User: What is the target?

Expert: It is a NIPSNAP family protein from the Terrabacteria group, possibly a single domain of it.

User: The target sequence is: MVYLVDSILVDPADASRYLELLETIYVPGAAKRGLTLVACWHTPEDLGEDVTVTAIWSFSDFAEWNEIRRKAVLDPAWHEWVEQATPLRKGGTRRFYYPASFSPLR

The starting nanobody, numbered sequentially along its chain, is: QVQLQQSGGGLVQAGGSLRLSCAASGRTSSIYYMGWFRQAPGKEREFVGGIIWSSGETTYADSVRGRFTISRDDAKATVYLQMNSLKPEDTAVYYCATPLQPSLLSSPNVKYIWGQGTQVTVSS

Where does it sit?

Expert: It covers a helical stretch of the target, including R69, V73, L74, W78 and H79, while CDR3 reaches the strands around I8 and R94. All structures and binding outcomes here are computed, not measured.

User: With this nanobody as the baseline, does binding go down if I introduce L105M+V110I?

Expert: No, predicted binding holds steady. Both CDR3 swaps stay hydrophobic and keep their partners: the target's R69, V73 and W78 for position 105, and its W78 and V82 for position 110.

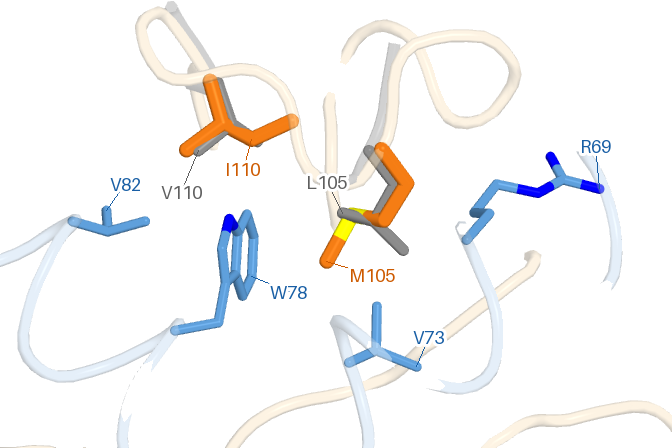
L105M+V110I beside target R69, V73, W78 and V82, with old side chains gray, new ones orange and target residues blue. Each close-up shows one of several predicted models, with close polar atoms joined by dashes; the text follows the consensus of the predictions, so the two can differ.

User: Is the S106Y mutant a better binder than the baseline?

Expert: No, it is predicted to be poorer. S106 hydrogen-bonds to the target's Y26, W78 and R94. Tyrosine lies against R69, V73 and W78 but keeps only a backbone bond to R94, so its bulk may unsettle this loop arrangement.

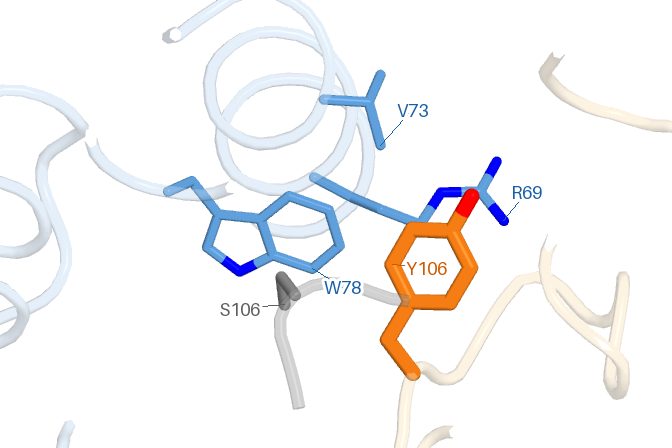
S106Y near target R69, V73 and W78, with the old binder overlaid on the new pose.

User: Would you expect T58W+N109K to destabilise the complex?

Expert: Yes, it is likely destabilised. Position 58 in CDR2 only grazes the target's L74 either way. In CDR3, lysine loses N109's contact with target I8 and its bond to the G92 backbone. Positive charge near target R89 may be unwelcome, though neither swap is tested alone.

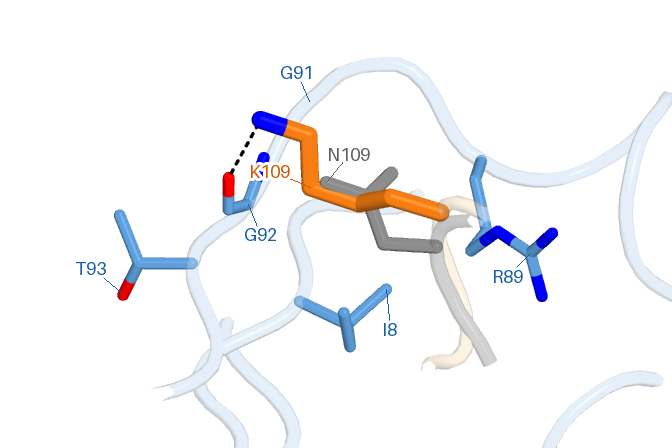
N109K near target I8, R89 and G92.

User: True or false: P108N binds less tightly than the baseline.

Expert: False; modelled binding is roughly equal. Asparagine keeps proline's contacts with the target's D6, Y26 and W81. Hydrogen bonds to target R89 and G92 disappear at little apparent cost.

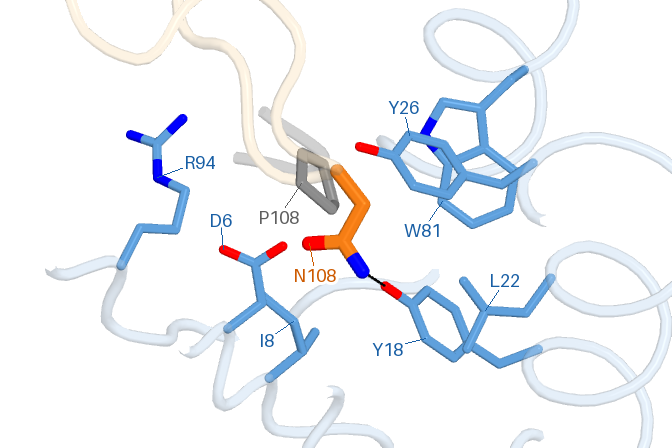
P108N among target D6, Y26 and W81.

User: Predict the consequence of S106A for target engagement.

Expert: Probably no change. Alanine keeps the backbone bond to target Y26 but loses those to W78 and R94, so serine's hydroxyl seems dispensable.

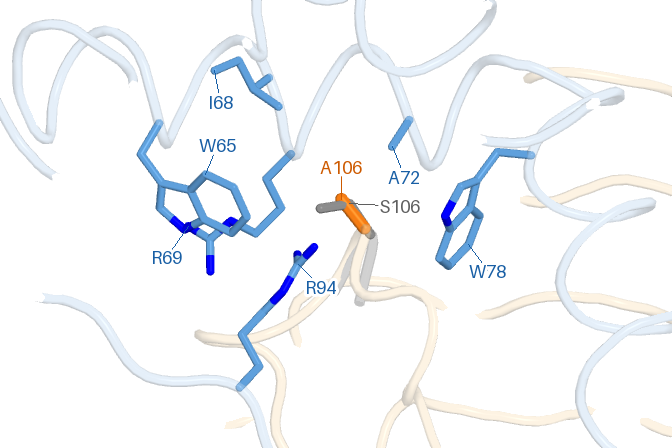
S106A near target W78 and R94.

User: If I introduce S106Q+P108E, does binding go down?

Expert: No, computed binding stays level. Both new side chains hardly reach the target, but the binder's S107 now meets target T93, and its Y112 hydrogen-bonds to H79. These gains may offset the losses.

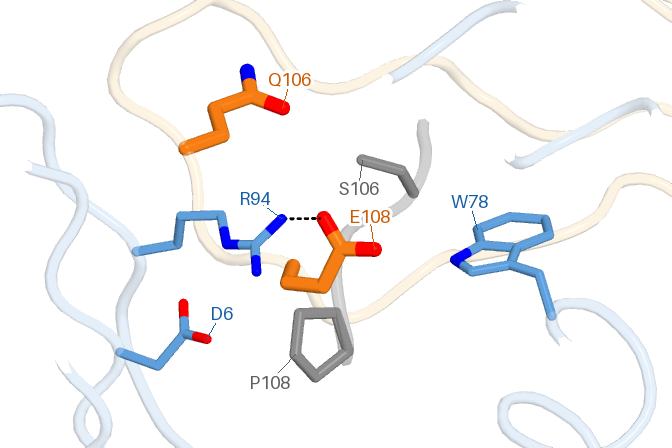
S106Q+P108E near target D6, W78 and R94, with the old binder overlaid on the new pose.

User: Does Y32Q+I52S make a better binder?

Expert: No, a far poorer one is predicted, with no reliable docking arrangement. Y32 in CDR1 rests against the target's R69, and I52 in CDR2 covers R70, V73 and L74. Smaller polar residues plausibly strip away hydrophobic contact, but the blame cannot be divided.

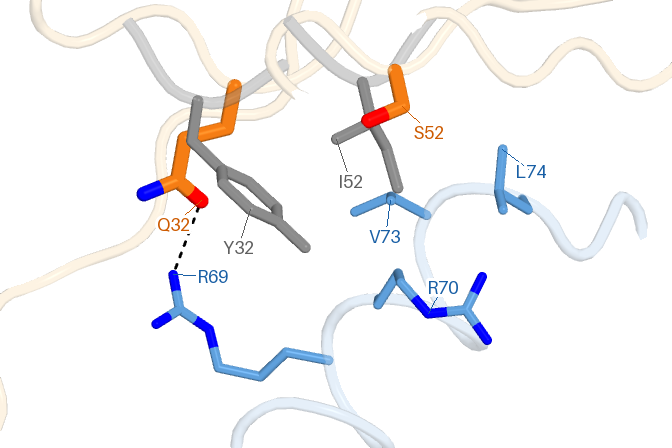
Y32Q+I52S near target R69, R70, V73 and L74.

User: Would you expect Y32D alone to destabilise the complex?

Expert: Yes, severe destabilisation is likely, and again the pose is uncertain. Aspartate might seem a good partner for target R69, but the tyrosine ring apparently supplies something that charge cannot.

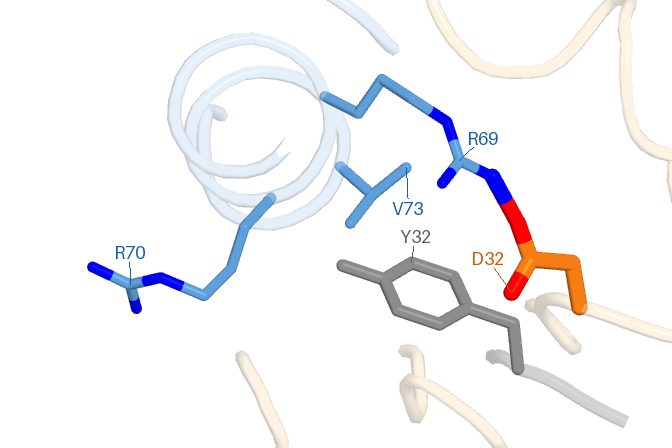
Y32D near target R69, R70 and V73.

User: True or false: Y32K+S103Y binds less tightly than the baseline.

Expert: True, it is predicted to bind far less tightly. Lysine finds no lasting partner, position 103 in CDR3 still only brushes target R69, and the binder's L105 loses that arginine. Removing Y32 is the common thread in these steep drops.

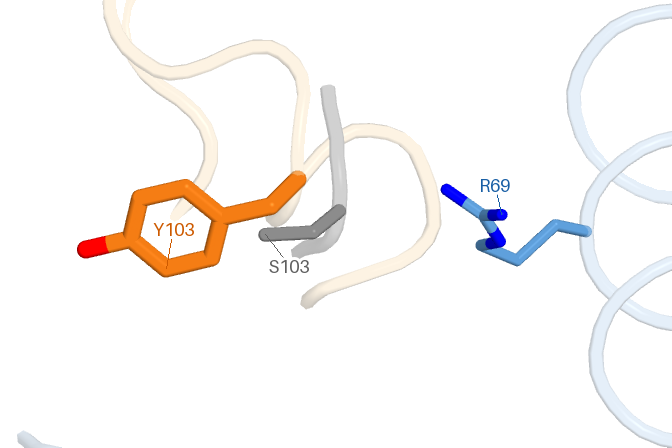
S103Y beside target R69.

User: What does L104V+N109V do to engagement?

Expert: Probably nothing. In CDR3, V104 settles against the target's R94 and F96, where leucine scarcely reached. V109 gives up the bond to G92 while touching I8, R89, G92 and T93. More contact does not automatically help.

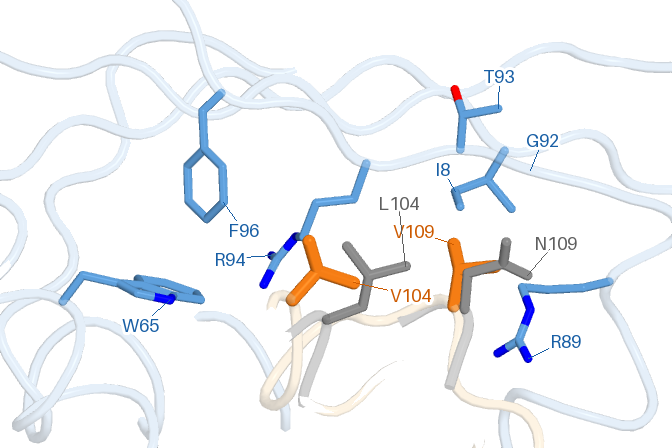
L104V+N109V near target I8, R89, G92, T93, R94 and F96.

User: If I introduce Y33F+L105M, does binding go down?

Expert: No, predicted binding goes up, and this becomes the baseline. F33 in CDR1 stays against the target's V73 and H79, shedding the hydrogen bond to H79, while M105 keeps leucine's partners. A less polar ring may suit this patch, but the contacts do not explain the gain or credit either swap.

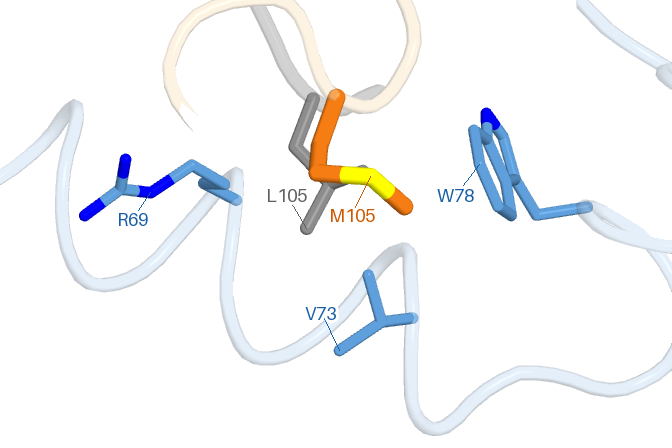
L105M against target R69, V73 and W78.

User: Is P99I a better binder than this new baseline?

Expert: Yes, it is predicted to be better and is carried forward. Proline, near the start of CDR3, has no lasting target contact, whereas isoleucine reaches W78. The loop also shifts, bringing L104 onto target R69 and W78, and M105 onto W65. Covering the tryptophan and releasing proline's backbone constraint may both help.

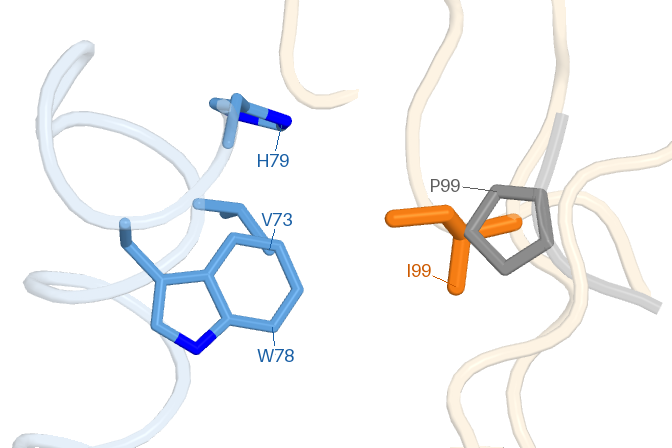
P99I near target V73, W78 and H79.

User: Would you expect F33A+I52P to destabilise the complex?

Expert: Yes, it is likely to be greatly destabilised. Alanine loses the target's H79 and hardly reaches V73, while proline loses R70. The binder's L104 also leaves R69 and W78. Together, the smaller residues probably leave the helical face poorly covered.

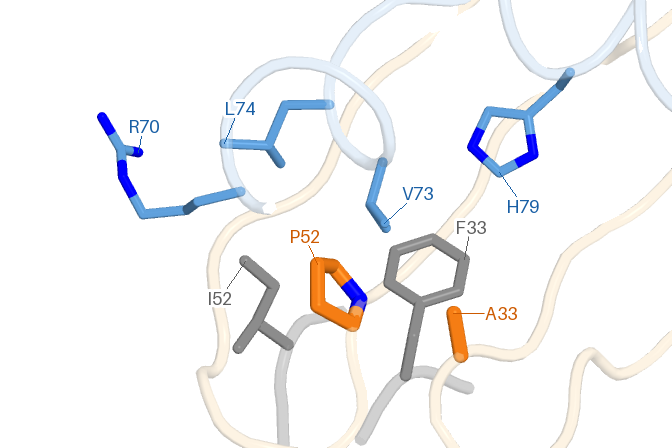
F33A+I52P near target R70, V73, L74 and H79.

User: True or false: F33Y+T59I binds less tightly than the baseline.

Expert: True, modelled binding is much weaker. Tyrosine regains its bond to target H79. In CDR2, isoleucine touches L74 and P76 but cannot make threonine's hydrogen bond to the L74 backbone. That loss may matter, although the return to tyrosine could contribute too.

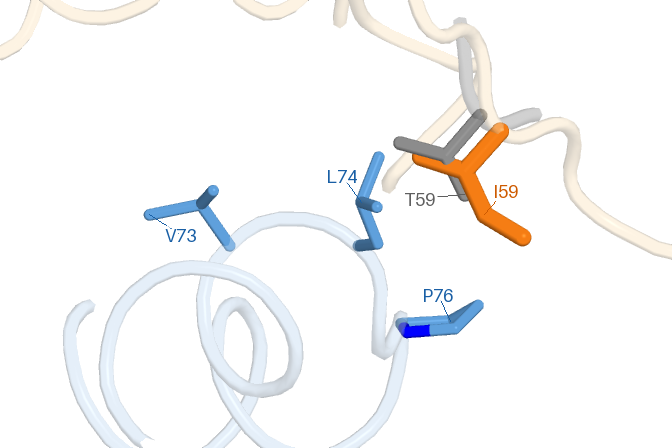
T59I near target V73, L74 and P76.

User: Predict how M105W+P108G affects engagement.

Expert: Probably no change. Tryptophan keeps the target's F96 but loses W65 and R69. Glycine gives up proline's broad contact with the strands, retaining the backbone bond to R89. This stretch of CDR3 seems tolerant.

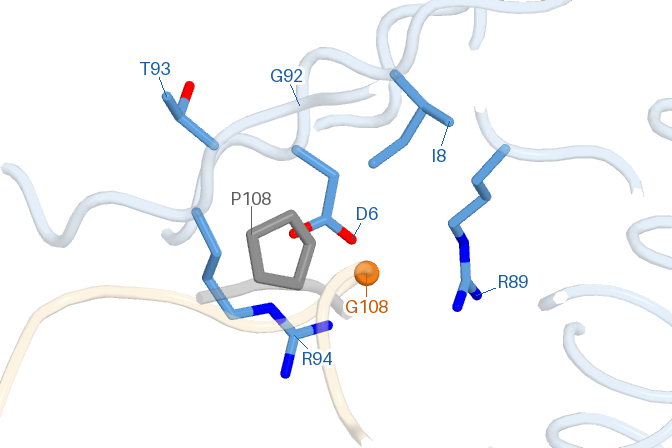
P108G near target D6, I8, R89 and R94.

User: Does binding go down with N109D?

Expert: No, it is predicted to hold steady. The hydrogen bond to target R89 becomes a salt bridge, but the binder's L104 slips off R69 and W78, perhaps cancelling any benefit.

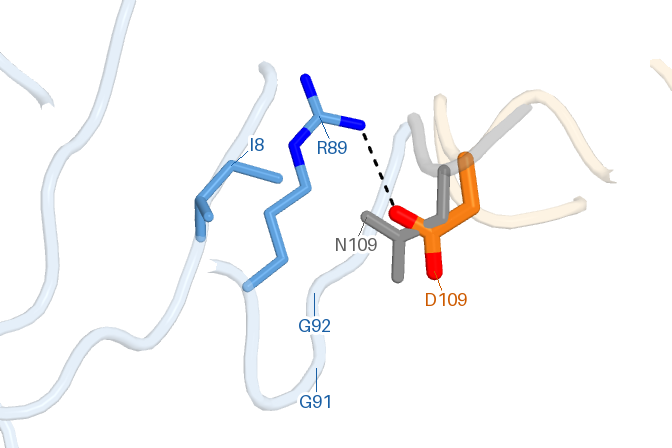
N109D near target I8, R89, G91 and G92.

User: Is L104A a better binder?

Expert: No, the predictions put it on par. Alanine loses leucine's contacts with the target's R69 and W78, so these appear inessential here.

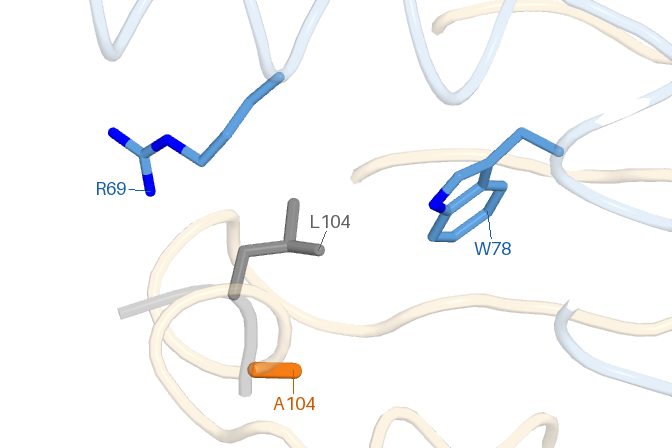
L104A near target R69 and W78.

User: Would you expect S106Y+N109I to destabilise the complex?

Expert: No, it is likely stabilised, making this the baseline. S106 has no lasting partner by now, and tyrosine reaches the target's F96. I109 trades the bond to R89 for nonpolar contact with R89 and G91. The backbones of binder L104 and M105 gain bonds to R69 and W65. S106Y alone hurts predicted binding in the starting nanobody, so the rearranged loop or the accompanying swap probably makes the difference.

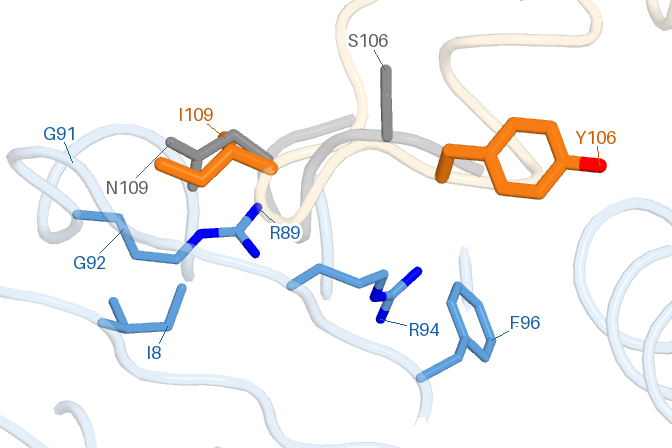
S106Y+N109I near target R89, G91, R94 and F96.

User: True or false: I52F+Y112L binds less tightly than the baseline.

Expert: True, predicted binding is weaker. F52 keeps the target's R70, V73 and L74, but leucine at the end of CDR3 loses Y112's bond to H79 and most of its contact with V82. The binder's L104 also loses V73 and its bond to R69. Either swap could be responsible.

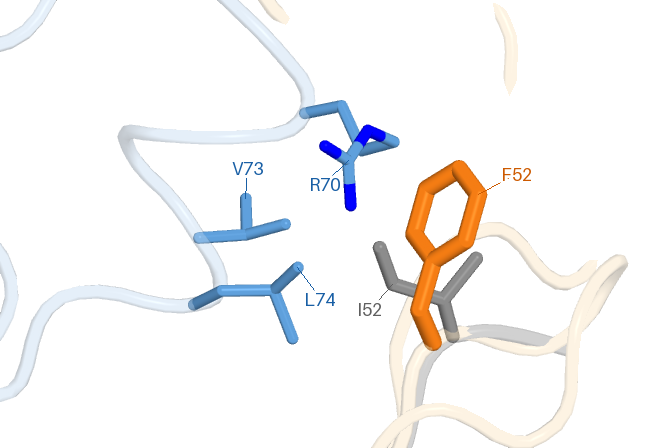
I52F against target R70, V73 and L74.

User: Which design is best overall?

Expert: It carries Y33F+P99I+L105M+S106Y+N109I and is predicted to bind far better than the start, with a confidently modelled interface.

Its sequence is: QVQLQQSGGGLVQAGGSLRLSCAASGRTSSIYFMGWFRQAPGKEREFVGGIIWSSGETTYADSVRGRFTISRDDAKATVYLQMNSLKPEDTAVYYCATILQPSLMYSPIVKYIWGQGTQVTVSS

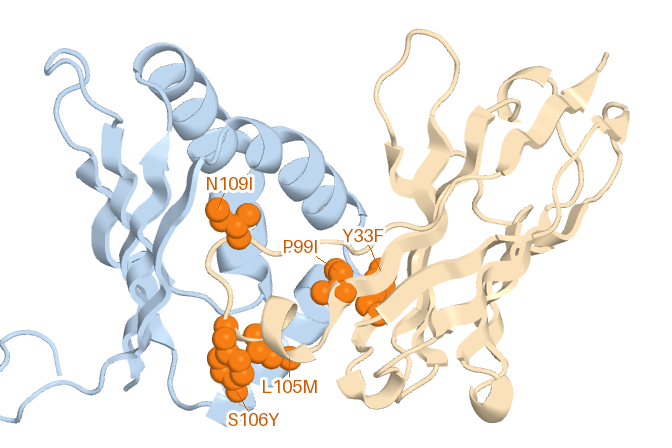
The final complex, with the target pale blue, the binder pale orange and changed side chains as orange spheres.

User: What does this target want from a binder?

Expert: The predictions favor hydrophobic cover over the target's V73, L74, W78 and H79, supplied by binder Y32, F33, I52 and I99. Polar contacts surround this patch: binder T59 bonds to the L74 backbone and Y112 to H79, while E57 and framework R45 form salt bridges with R70 and E83, though those bridges are untested. Toward the strands, the favored pairing is an aromatic residue at 106 against target F96 with a hydrophobic one at 109 beside R89.

Binder positions 104, 105 and 108 tolerate variety. The predictions argue against making Y32 polar or charged and against shrinking 33 and 52 together. Less certainly, they discourage lysine at 109 and losing the hydroxyl of T59 or Y112.